The target was a 95-residue sequence, possibly a single domain, from a MerR family transcriptional regulator of Cyanophyceae.

Target sequence: MPKLLQIGELAKQAGLSIRTLRYYDEIGLLMPSHRTEAEYRLYSEADIARLQQILSLPQLGFALKEIRQCLENPDFSLGNVINLHLARLQEQMAV

Starting minibinder, 78 residues: PSSNFTKLLKIIKLFQEYNKAFKEKKKLKKKLKEAEEEDEEKKEEIKEKMKTIIKKIRKILIKILEIKLEIEEQENKQ

The site was mostly helical. The binder's first helix lay against target residues including Leu5, Gln13, Ala14 and the stretch from Glu45 to Gln59. Its second helix met a largely hydrophobic strip running from target Leu78 to Met93. All structures and changes in binding came from computation, not experiment. Each mutant was made from, and compared with, the best design so far, called the template.

## Mutant 1: Asn4 and Arg58

Lysine in place of Asn4, together with threonine in place of Arg58, left the predicted interaction about the same. Residue 4 only grazed target Glu45 in either form. The shorter Thr58 kept contact with target Leu86 but lost Leu89. Elsewhere, binder Lys51 gained target Met93, and binder Phe5 lost its backbone hydrogen bond to Glu45. Neither edit was kept.

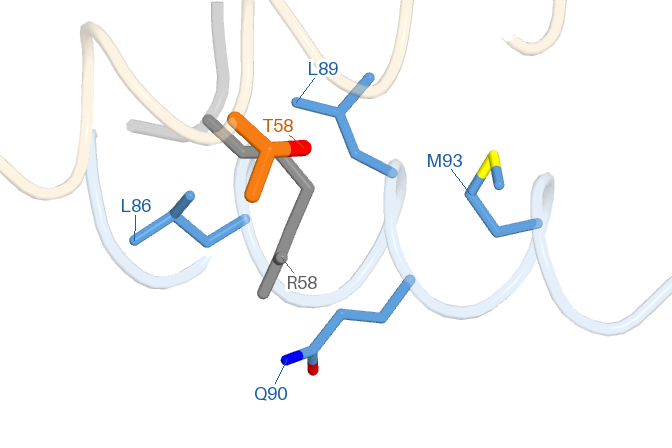
Threonine in place of Arg58 near target Leu86 and Leu89, with the old side chain gray, the new one orange and target residues blue. Only one of the repeated predictions is pictured each time, with dashes for its possible hydrogen bonds; only those that persist from model to model count as bonds in the text.

## Mutant 2: Phe5 and Leu61

The binder bearing glutamine in place of Phe5 and proline in place of Leu61 was predicted to fall far short of the template, and had no reliable pose. Phe5 had nestled among target Lys3, Leu5, Ser44, Glu45 and Ile48, while Leu61 had covered target Ile82 and Leu86. Both edits removed hydrophobic packing, and proline also disrupts helices, so either could have been responsible.

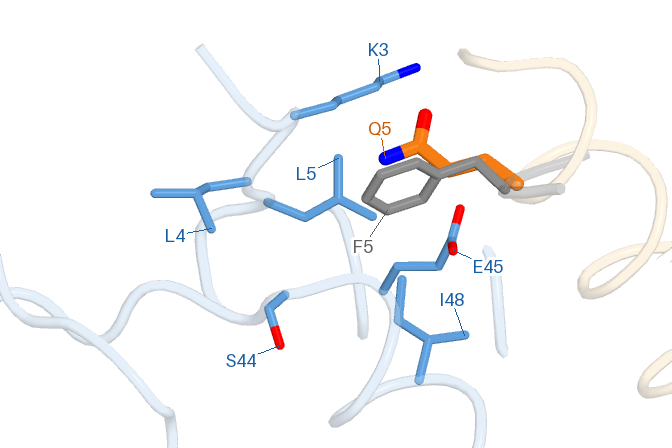
Glutamine in place of Phe5, overlaid on the template's pose near target Leu5, Glu45 and Ile48.

## Mutant 3: Arg58

The variant with proline in place of Arg58 probably bound far worse, according to the prediction, and could not be placed with confidence. Arginine had rested on target Leu86 and Leu89. Proline lacks the backbone hydrogen that a helix needs, so it likely distorted the second helix.

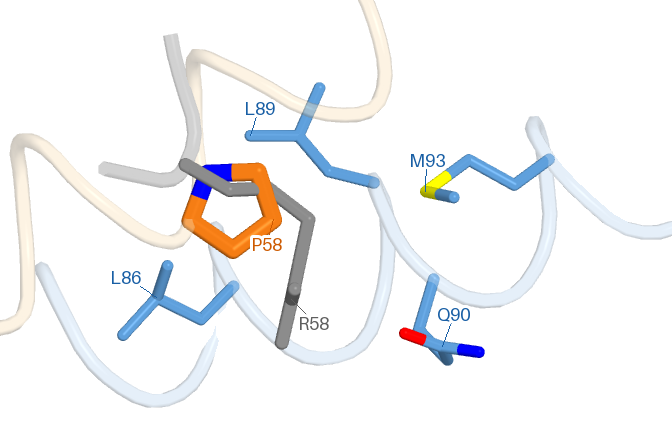
Proline in place of Arg58, overlaid on the template's pose near target Leu86 and Leu89.

## Mutant 4: Ile11

With methionine in place of Ile11, predicted binding was reduced. Isoleucine had leaned on target Gln52 from the first helix. The mutant's pose was uncertain, but a long, flexible side chain may have fitted there less well than a compact, branched one.

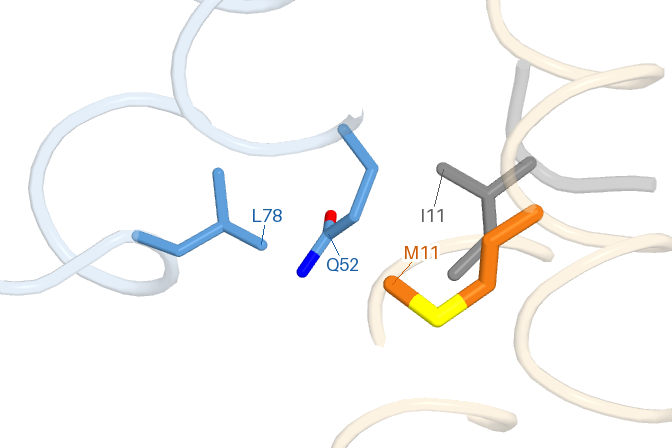
Methionine in place of Ile11, with target Gln52 and Leu78.

## Mutant 5: Gln16

The computed outcome of asparagine in place of Gln16 was a loss in binding. Glutamine had hydrogen-bonded to the backbone of target Ala14. No dependable pose emerged, though asparagine, one carbon shorter, may have been unable to reach that far.

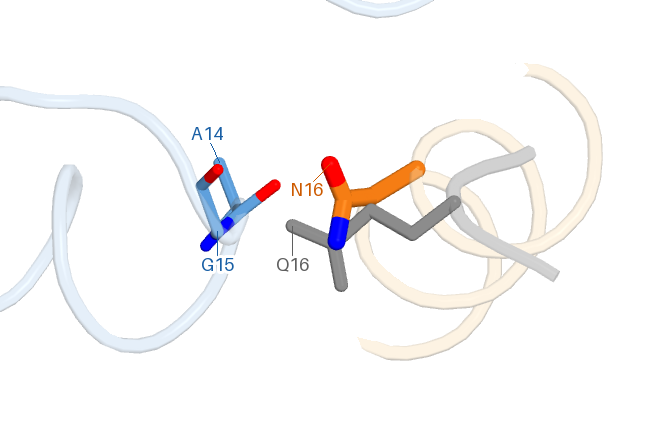
Asparagine in place of Gln16, with target Ala14 and Gly15.

## Mutant 6: Phe5 and Leu61

Arginine in place of Phe5, with isoleucine in place of Leu61, had a strongly unfavorable predicted effect and left the pose unresolved. Arginine brought a charge to where the ring had met target Leu5 and Ile48, and isoleucine changed the shape offered to target Ile82 and Leu86. Their effects could not be separated, and the starting design remained the template.

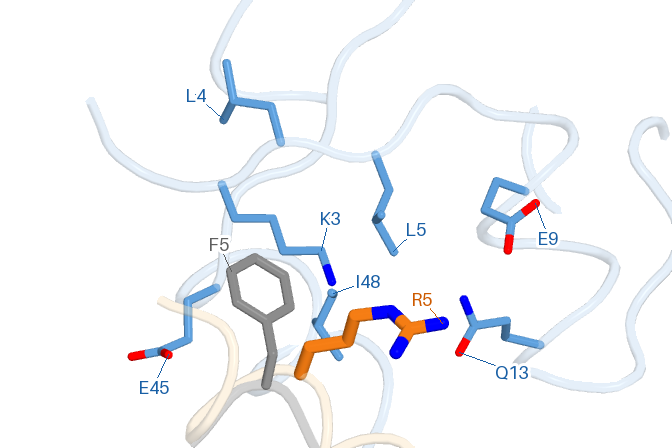
Arginine in place of Phe5, overlaid on the template's pose near target Leu5, Glu45 and Ile48.

## Mutant 7: Leu8 and Lys68

Asparagine in place of Leu8, along with tyrosine in place of Lys68, greatly strengthened the predicted interaction. Leu8 had touched target Glu45, Ile48 and Ala49. Asn8 kept Ala49 and hydrogen-bonded to target Gln52, whose amide is a natural partner for its own. On the second helix, Lys68 had touched target Leu78, whereas the broad tyrosine ring also covered Gly79. Binder Arg58 lost target Leu89. Either edit, or both, could have produced the gain, and the pair entered the template.

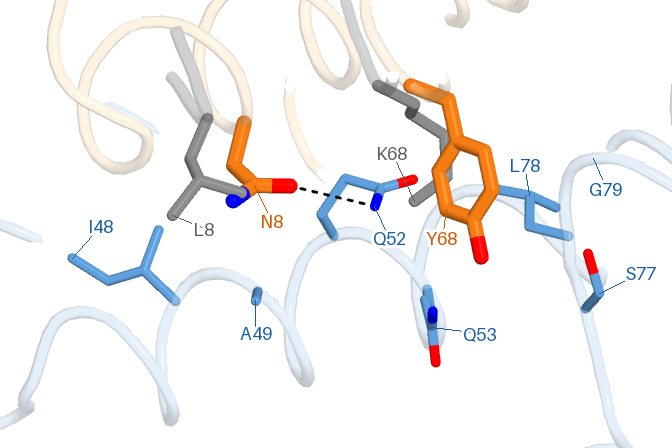
Asparagine in place of Leu8 and tyrosine in place of Lys68, with target Ala49, Gln52, Leu78 and Gly79.

## Mutant 8: Leu9 and Ile11

The binder carrying alanine in place of Leu9 and leucine in place of Ile11 badly underperformed the template in the prediction, with no trustworthy pose. Alanine removed most of a side chain that had touched target Gln13, and leucine moved the branch point beside target Gln52. Either change may have loosened the first helix's fit.

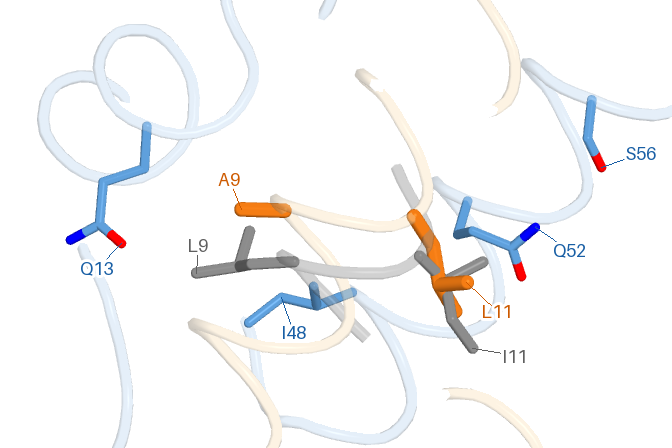
Alanine in place of Leu9 and leucine in place of Ile11, with target Gln13, Ile48 and Gln52.

## Mutant 9: Phe5

The variant with tyrosine in place of Phe5 was expected to bind about equally well. It preserved the contacts with target Lys3, Leu5, Glu45 and Ile48, and the backbone hydrogen bond to Glu45. The ring apparently did the work and the hydroxyl added little. Phe5 stayed.

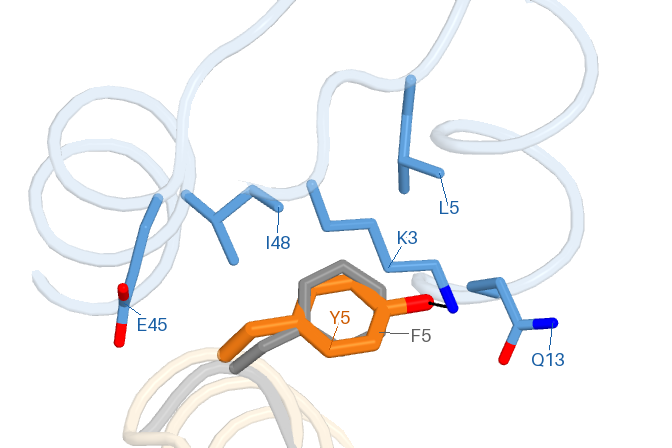
Tyrosine in place of Phe5, with target Lys3, Leu5, Glu45 and Ile48.

## Mutant 10: Arg58

With methionine in place of Arg58, modelled binding was enhanced. In this template arginine had hydrogen-bonded to target Gln90, whereas methionine lay across Leu86, Leu89 and Gln90. A long, uncharged side chain seemed to suit those leucines better. Binder Tyr18 also gained a hydrogen bond to the backbone of target Gln59, and binder Lys51 reached target Met93. Met58 was carried forward.

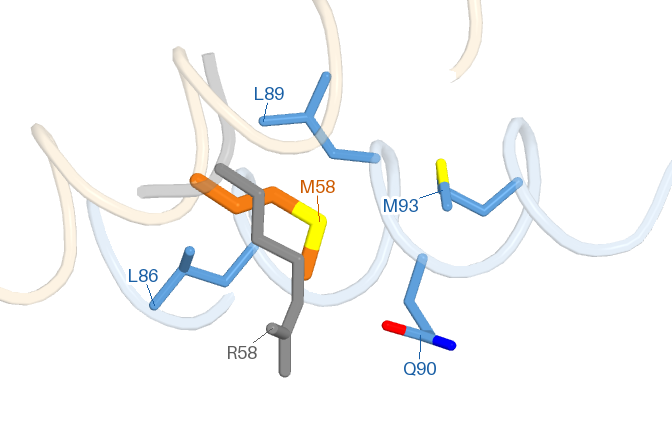
Methionine in place of Arg58, with target Leu86, Leu89 and Gln90.

## Mutant 11: Leu9

The predicted result of phenylalanine in place of Leu9 was an improvement. Leucine had touched target Gln13 and Ile48. The ring kept both and extended to Leu5, Leu10 and Ala14, presumably filling a hydrophobic recess more completely. Binder Phe5 gained target Ser44 and binder Ile64 gained target Ile82, although the Tyr18 hydrogen bond disappeared. Phe9 joined the template.

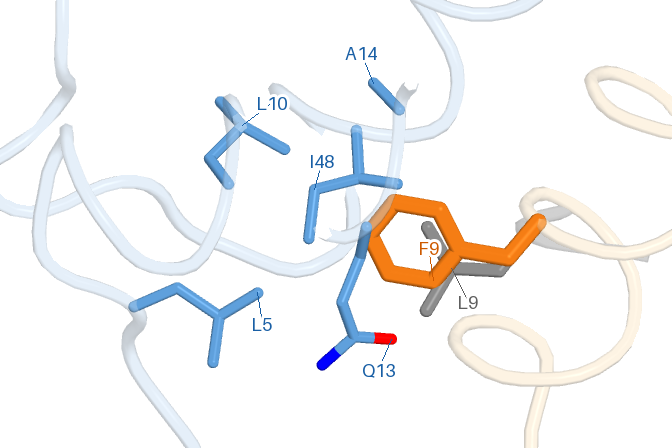
Phenylalanine in place of Leu9, with target Leu5, Leu10, Gln13, Ala14 and Ile48.

## Mutant 12: Ile53

Threonine in place of Ile53 was neutral for predicted binding. Neither residue made lasting contact with the target from this spot on the second helix, which likely explained the indifference. Ile53 stayed.

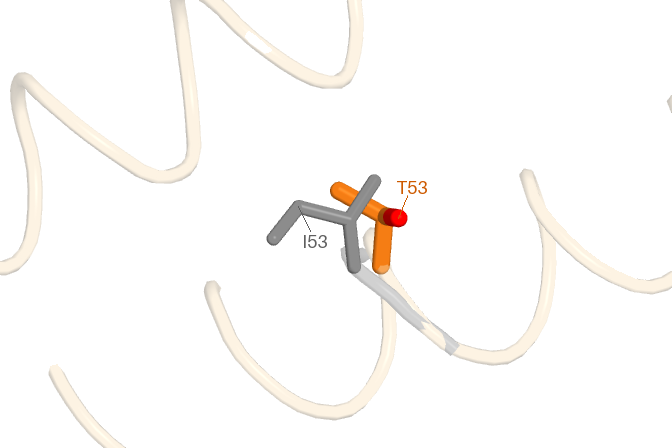
Threonine in place of Ile53, with no target residue near enough to draw.

## Mutant 13: Gln16

Arginine in place of Gln16 left the computed interaction essentially unchanged. By now glutamine only brushed target Ala14 and Gly15, whereas arginine hydrogen-bonded to the backbone of both and rested against Gly15. These contacts did not explain the flat result, though bonds at an exposed edge often do little more than replace water. The edit was not kept.

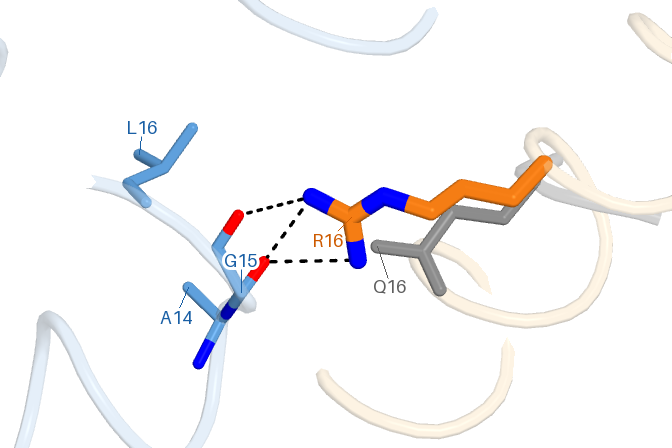
Arginine in place of Gln16, with target Ala14 and Gly15.

## Mutant 14: Ile64

The binder with alanine in place of Ile64 was predicted to perform like the template. Packing against target Ile82 dwindled to a light touch, but binder Phe15 picked up that same residue, perhaps compensating. Ile64 was retained.

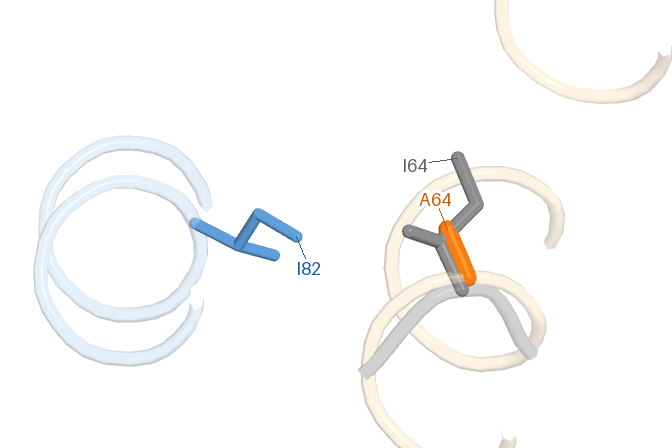
Alanine in place of Ile64, with target Ile82.

## Mutant 15: Ser2

The variant with glutamate in place of Ser2 probably bound about as well, as modelled. This loop residue had no persistent target contact before or after, so the new charge apparently found no partner. The template was unchanged.

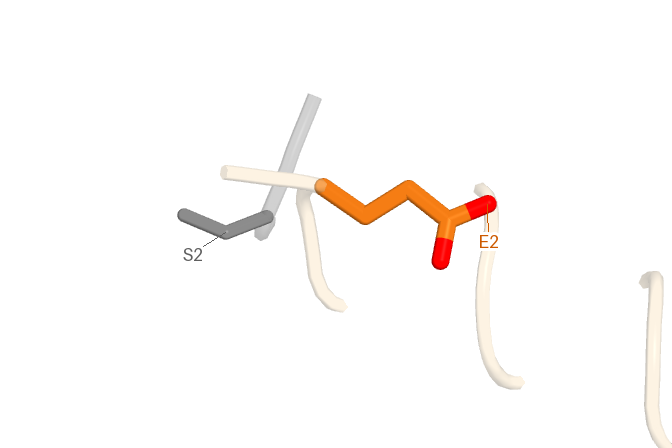
Glutamate in place of Ser2, with no target residue within drawing range.

## Mutant 16: Met58

With alanine in place of Met58, binding was expected to weaken. Methionine had spanned target Leu86, Leu89 and Gln90, while alanine scarcely reached the leucines, suggesting that this packing mattered. Binder Phe5 lost target Ser44 and binder Lys51 lost target Met93, and a new hydrogen bond from binder Lys13 to the backbone of target Gln13 did not make up the difference. Met58 stayed.

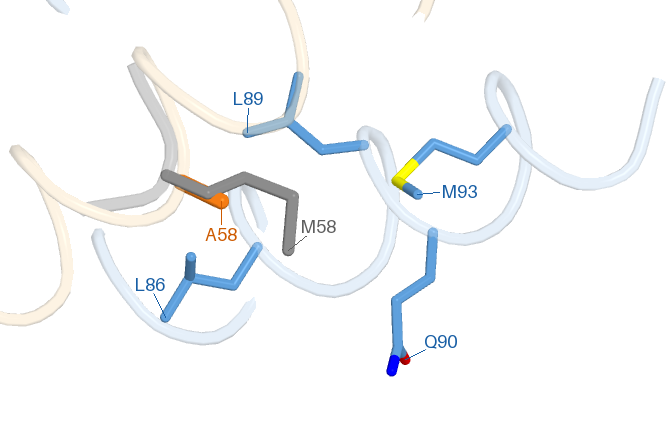
Alanine in place of Met58, with target Leu86, Leu89 and Gln90.

## The final design

The best design was mutant 11, carrying Asn8, Phe9, Met58 and Tyr68. It was predicted to bind far better than the start, with a confidently modelled interface.

Final sequence: PSSNFTKNFKIIKLFQEYNKAFKEKKKLKKKLKEAEEEDEEKKEEIKEKMKTIIKKIMKILIKILEIYLEIEEQENKQ

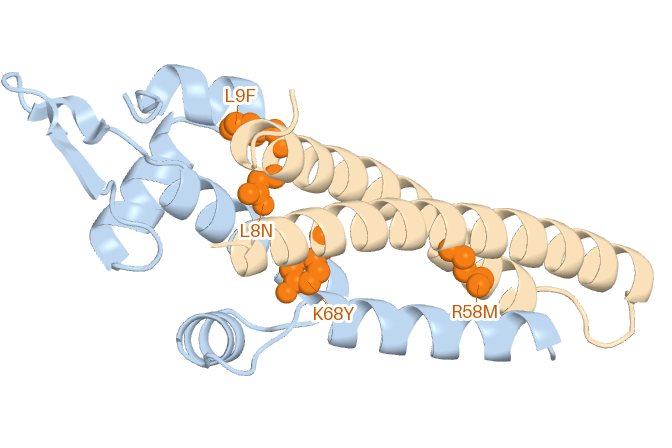
The final complex, with the target pale blue, the binder pale orange and the changed side chains as orange spheres.

## What the target wanted

On the binder's first helix, the predictions favored aromatic rings at positions 5 and 9, against target Leu5 and Ile48. Phenylalanine or tyrosine served at 5, and phenylalanine beat leucine at 9. Isoleucine was preferred at 11, beside target Gln52, and position 16 accepted a long polar side chain.

On the second helix, they favored methionine at 58, across target Leu86 and Leu89, with Leu61 retained against Ile82 and Leu86. Binder Asn8 and Tyr68, bonding to target Gln52 and covering Leu78 and Gly79 respectively, were supported only as a pair. Positions 2, 53 and 64 tolerated the edits tried.

The predictions argued against proline or alanine at 58, methionine at 11 and asparagine at 16. Losing the ring at 5, replacing Leu61 and shrinking residue 9 also looked risky, though each was tried only alongside another edit.